Interviewer: The target is ribosomal RNA small subunit methyltransferase D from Moraxellaceae.

Target sequence: MNNQLRIIGGEFKRRQLPFATLDGLRPTPDRIRETLFNWLMWDIQGAKVLDLCAGSGALSFEALSRGAKHMVMIEPHTEQVKFLRQNIQRLNVEHAQVLAMTAQNALKSLNEPFDVVFLDPPYSLNLWQELAELVNPLLCENALIYVEADRELHTLNLPANWQLLKQTKAGIVKAGLFQNV

Starting minibinder: MSEREELEEEHRQQINLIQHRAARLERQVRDFLEKVERGRASEADIAAHVEMVRQRFENLVELLEELREILRRLQ

Designer: All structures and binding effects here are computed predictions, not measurements.

Interviewer: In the first round, is the binder's p.Leu17Gln a predicted improvement or a regression?

Designer: A regression. Leu17, on the first helix, rests against target Lys166, while the glutamine variant has no reliable docking position. A polar amide may be a poor partner for the lysine's hydrocarbon stem. The starting design remains the parent.

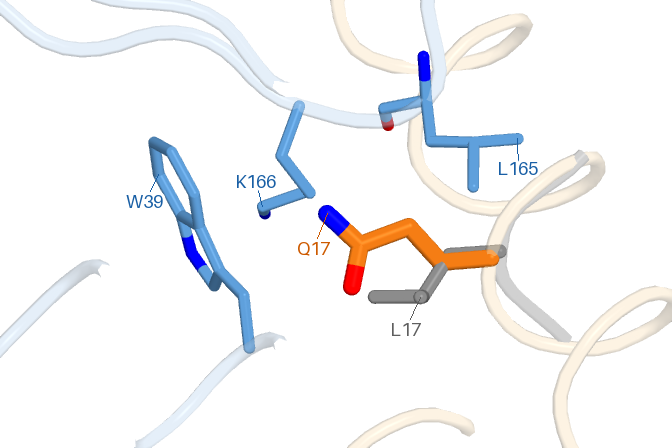
The p.Leu17Gln variant is overlaid on the parent's pose near target Trp39, Leu165 and Lys166, with the old side chain gray, the new orange and target residues blue. Here and below, any dashes link polar atoms that lie close in one sampled model; the text counts only contacts that most of the models share.

Interviewer: Quick check on p.Gln13Ile with p.Arg24His: predicted gain, loss or wash?

Designer: A loss. In the parent's first helix, Gln13 lies against target Leu164 and Leu165. Arg24 touches target Trp42, hydrogen-bonds to its backbone and forms a salt bridge with target Asp43. The variant cannot be placed confidently. Shorter, mostly neutral histidine could forfeit that bridge, though either substitution may be responsible.

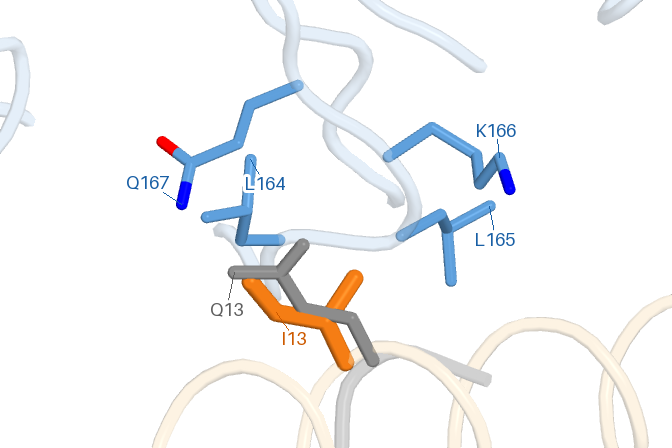
The p.Gln13Ile substitution is shown with target Leu164, Leu165, Lys166 and Gln167.

Interviewer: Is p.Leu60Ala likely to make the binder stickier?

Designer: No, the prediction is less sticky. Leu60, on the second helix, nestles against target Trp42, and with alanine no dependable pose emerges. A methyl group is probably too small to cover that broad ring.

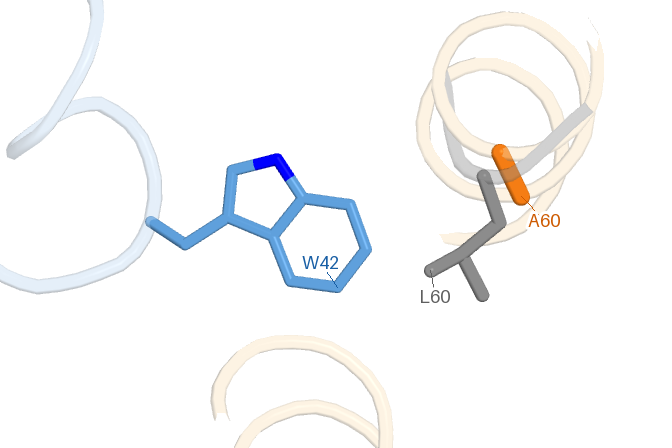
The p.Leu60Ala variant is overlaid on the parent's pose beside target Trp42.

Interviewer: Would p.Arg24Lys with p.Asn59Asp be expected to bind less well than the parent?

Designer: No, better, and this becomes the parent. Lys24 gives up arginine's backbone hydrogen bond but still touches target Trp42 and pairs with target Asp43. Asp59, on the second helix, keeps asparagine's contact and hydrogen bond with Trp42. Binder Asn16 also gains contact with target Leu165. Charged aspartate might accept a hydrogen bond from the ring more strongly, but neither substitution can be credited alone.

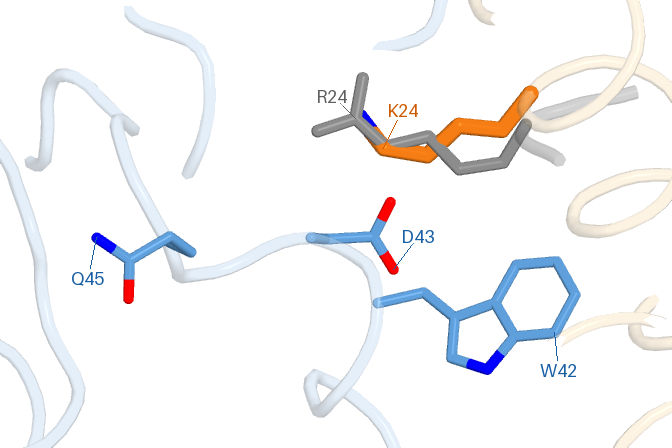
The p.Arg24Lys substitution is shown with target Trp42, Asp43 and Gln45.

Interviewer: Tell me whether p.Gln13Asn with p.Leu25Lys affects predicted binding.

Designer: It seems to: binding weakens sharply. The parent's Gln13 meets target Leu164 and Leu165, while its Leu25, further along the first helix, only grazes target Trp42. The variant has no convincing pose. Lysine might disturb hydrophobic packing there, but this round cannot separate the substitutions.

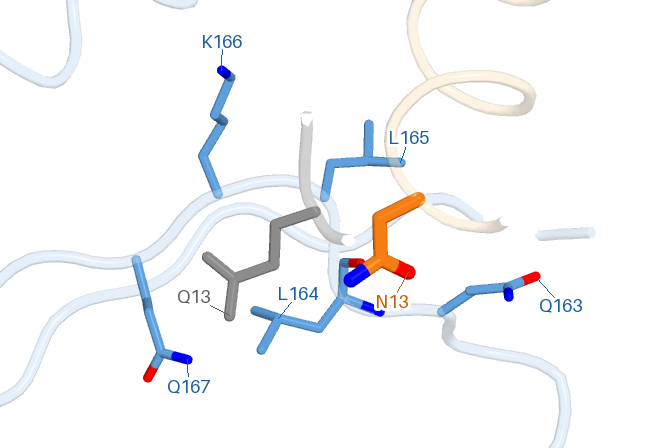
The p.Gln13Asn substitution is shown with target residues Gln163 through Gln167.

Interviewer: Do p.Gln13Glu and p.Glu26Arg make the modelled binder stickier?

Designer: No, less sticky. Glu13 keeps both target leucine contacts and adds a hydrogen bond to target Gln167, as does binder Glu9. Position 26 has no lasting target contact either way. Binder Arg56, however, loses a hydrogen bond to target Trp42's backbone. These contacts don't clearly explain the decline.

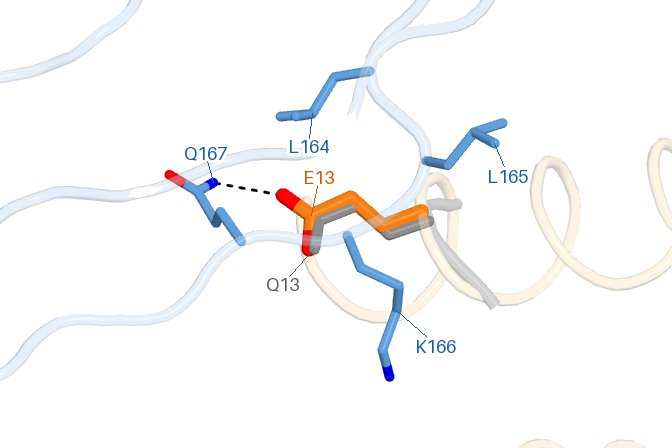
The p.Gln13Glu substitution is shown with target Leu164, Leu165, Lys166 and Gln167.

Interviewer: Is p.Gln13His with p.Arg27Leu a predicted improvement or a regression?

Designer: A large regression. Histidine replaces the glutamine lying against target Leu164 and Leu165, and leucine replaces a first-helix arginine that just brushes target Asn142. No trustworthy pose results. A rigid ring may fit poorly at 13, or removing the charge at 27 may matter.

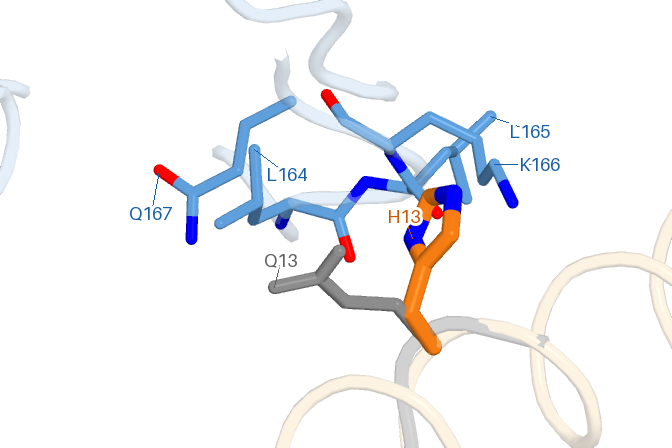
The p.Gln13His variant is overlaid on the parent's pose near target residues Leu164 through Gln167.

Interviewer: And p.Leu17Phe: computed gain, loss or wash?

Designer: A large gain, making this the parent. Where leucine touches target Lys166, phenylalanine also reaches target Trp39 and Leu165, so its larger nonpolar face probably fills the space better. Binder Glu66 gains a salt bridge to Lys166. The gain comes despite binder Asn16 losing its Leu165 contact, and both Asn16 and binder Arg56 losing hydrogen bonds to the target backbone.

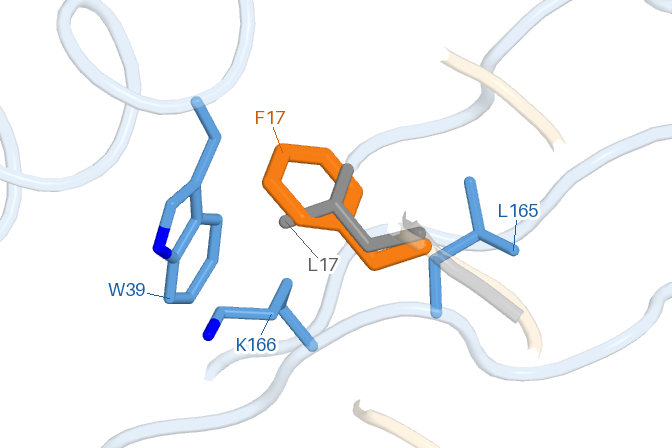
The p.Leu17Phe substitution is shown with target Trp39, Leu165 and Lys166.

Interviewer: Are p.Lys24Pro and p.Arg56Met likely to make it stickier?

Designer: No, it is predicted to be far less sticky. Pro24 loses lysine's contact with target Trp42 and its bridge to target Asp43. Met56, on the second helix, still touches Trp42, and binder Gln55 joins it, but binder Asp59 and Leu60 no longer pack against the ring. Proline lacks the backbone NH a helix needs, making it the likelier culprit, though that is an inference.

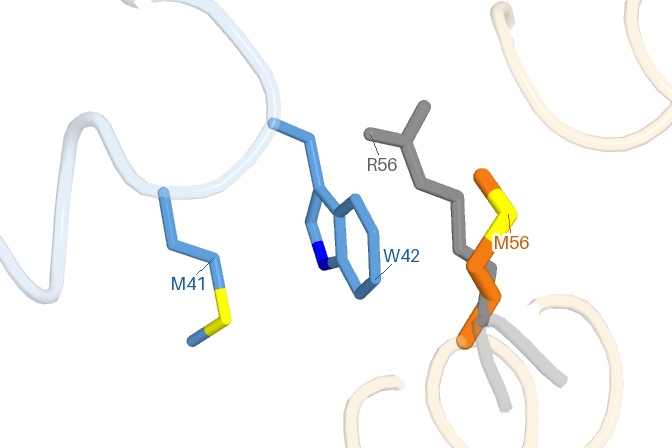
The p.Arg56Met substitution is shown with target Met41 and Trp42.

Interviewer: Would p.Arg21Glu with p.Arg56Pro bind less well in the model?

Designer: Yes, much less well. The parent's Arg21, on the first helix, hydrogen-bonds to the backbone of target Asn38 and Trp39, and both arginines lean on target Trp42. The variant's placement is uncertain. Glutamate cannot donate those hydrogen bonds, and proline may distort the second helix, so either could suffice.

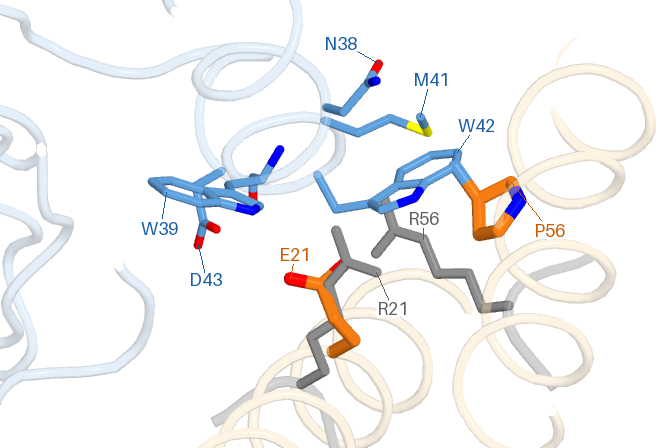
The p.Arg21Glu and p.Arg56Pro substitutions are shown with target Asn38, Trp39, Met41, Trp42 and Asp43.

Interviewer: Tell me whether p.Gln13Asn with p.Phe57Ile changes the prediction.

Designer: It seems to: binding improves, and this becomes the parent. Gln13, by now touching target Leu164 and Gln167, gives way to an asparagine touching Leu164 and Leu165. Binder Glu9 gains a hydrogen bond to Gln167, while binder Glu66 loses its salt bridge. Position 57, on the second helix, makes no steady target contact with either residue, so any effect is presumably indirect. Neither substitution earns sole credit, but asparagine's earlier setback may reflect p.Leu25Lys or the different parent.

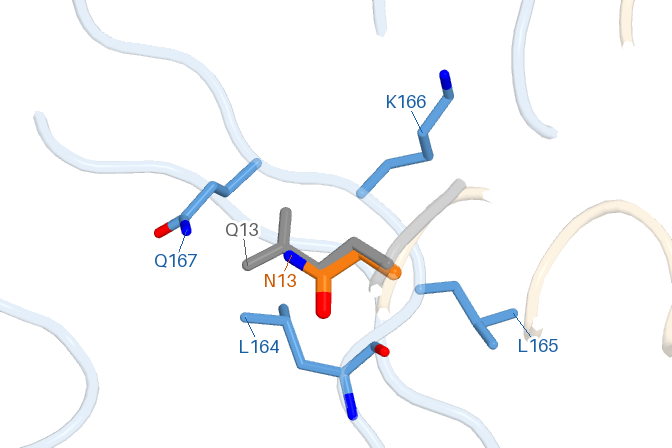
The p.Gln13Asn substitution is shown with target Leu164, Leu165, Lys166 and Gln167.

Interviewer: Do p.Phe17Tyr and p.Glu66Gln make the predicted binder stickier?

Designer: No, less sticky. Tyr17 keeps phenylalanine's contacts with target Leu165 and Lys166 and hydrogen-bonds to target Trp39's backbone, while binder Arg21 loses its own bond there. Binder His20 gains packing against target Asp43. On the second helix, Gln66 lacks glutamate's faint contact with Lys166. The hydroxyl may compete with Arg21, though the lost negative charge could also matter.

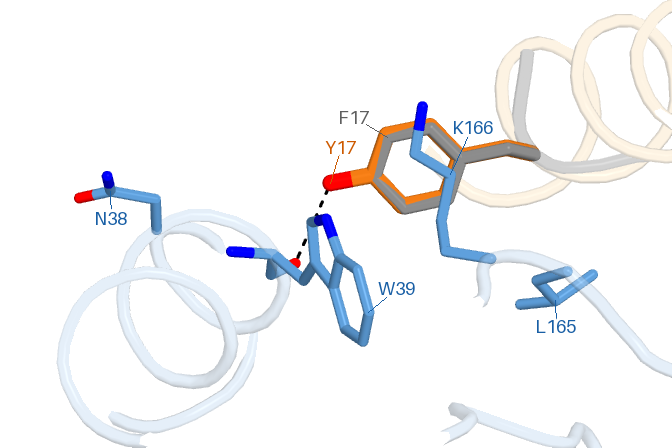
The p.Phe17Tyr substitution is shown with target Asn38, Trp39, Leu165 and Lys166.

Interviewer: Is p.Lys35Glu a computed improvement or a regression?

Designer: Neither; it performs on par, and the parent stays. Position 35, late in the first helix, has no steady target contact with either side chain, which probably explains why reversing its charge matters so little.

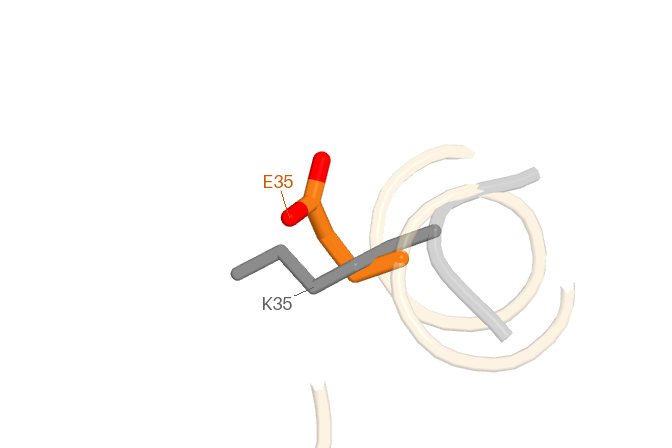
The p.Lys35Glu substitution is shown, with no target residue close enough to draw.

Interviewer: Quick check on p.Arg30Glu with p.Leu63Asp: predicted gain, loss or wash?

Designer: A wash, so neither is kept. Position 30 on the first helix and 63 on the second make no persistent target contact before or after. Binder His20 and Lys24 gain packing against target Asp43, and binder Leu25 against target Trp42, while binder Glu9 loses its bond to target Gln167. Those shifts may be minor or may cancel.

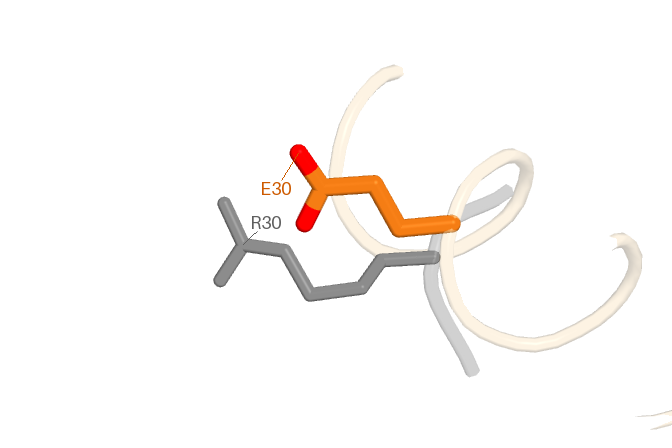
The p.Arg30Glu substitution is shown, with no target residue close enough to draw.

Interviewer: Are p.Lys35Glu and p.Glu58Ala together likely to make it stickier?

Designer: No, predicted binding is about unchanged, and the parent stays. Like position 35, position 58 on the second helix doesn't steadily engage the target, so trimming it to helix-friendly alanine presumably costs little.

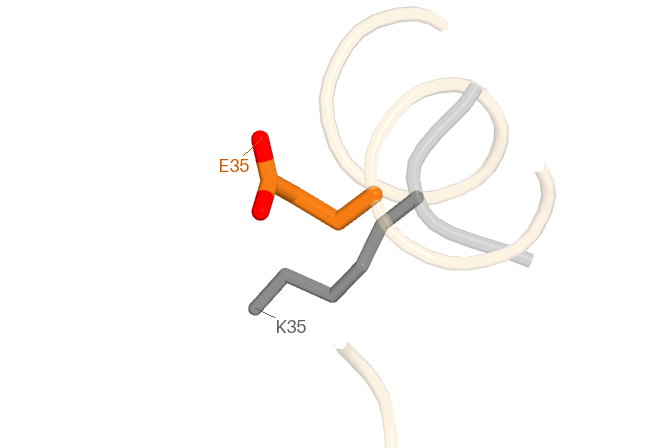
The p.Lys35Glu substitution is shown, with no target residue near enough to include.

Interviewer: Which design comes out best?

Designer: The one carrying p.Gln13Asn, p.Leu17Phe, p.Arg24Lys, p.Phe57Ile and p.Asn59Asp. It has a confidently modelled interface and is predicted to bind far better than the start.

Final sequence: MSEREELEEEHRNQINFIQHRAAKLERQVRDFLEKVERGRASEADIAAHVEMVRQRIEDLVELLEELREILRRLQ

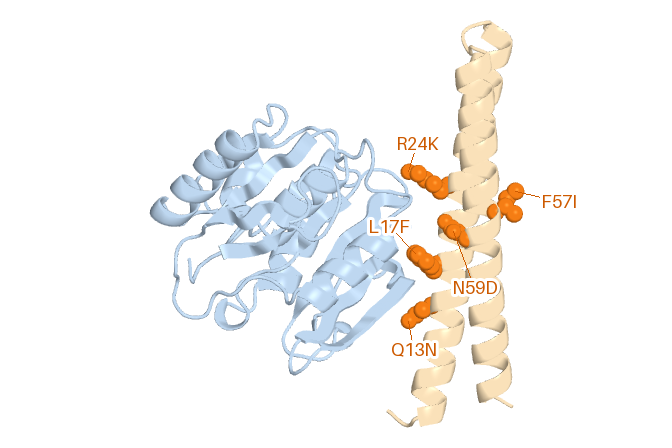
The final complex shows the target in pale blue, the binder in pale orange and side chains differing from the start as orange spheres.

Interviewer: What does this target want from a binder?

Designer: The predictions favor covering two areas. At the target's loop, Trp42 is surrounded by binder Arg21, Lys24, Arg56, Asp59 and Leu60. That suggests a hydrogen-bond donor at 21 for the Asn38 and Trp39 backbone, a positive charge at 24 for Asp43, a long side chain at 56, an acceptor at 59 and hydrophobic bulk at 60.

Along the target's strand, they favor a nonpolar aromatic at binder position 17, against Leu165 and Lys166, and tentatively a small amide at 13, beside Leu164 and Leu165. Binder Glu9 and Gln14 hydrogen-bond to target Gln167 and Lys166. Binder His20 links the areas, bonding to target Asp43 and Gln179, though it is never varied.

The predictions disfavor glutamine at 17 and alanine at 60. On evidence from paired substitutions, they also argue against helix prolines, tyrosine at 17 and removing the positive charges at 21 or 24. An extra hydrogen bond does not guarantee a gain, and charge changes at 30, 35 and 58 appear to offer little.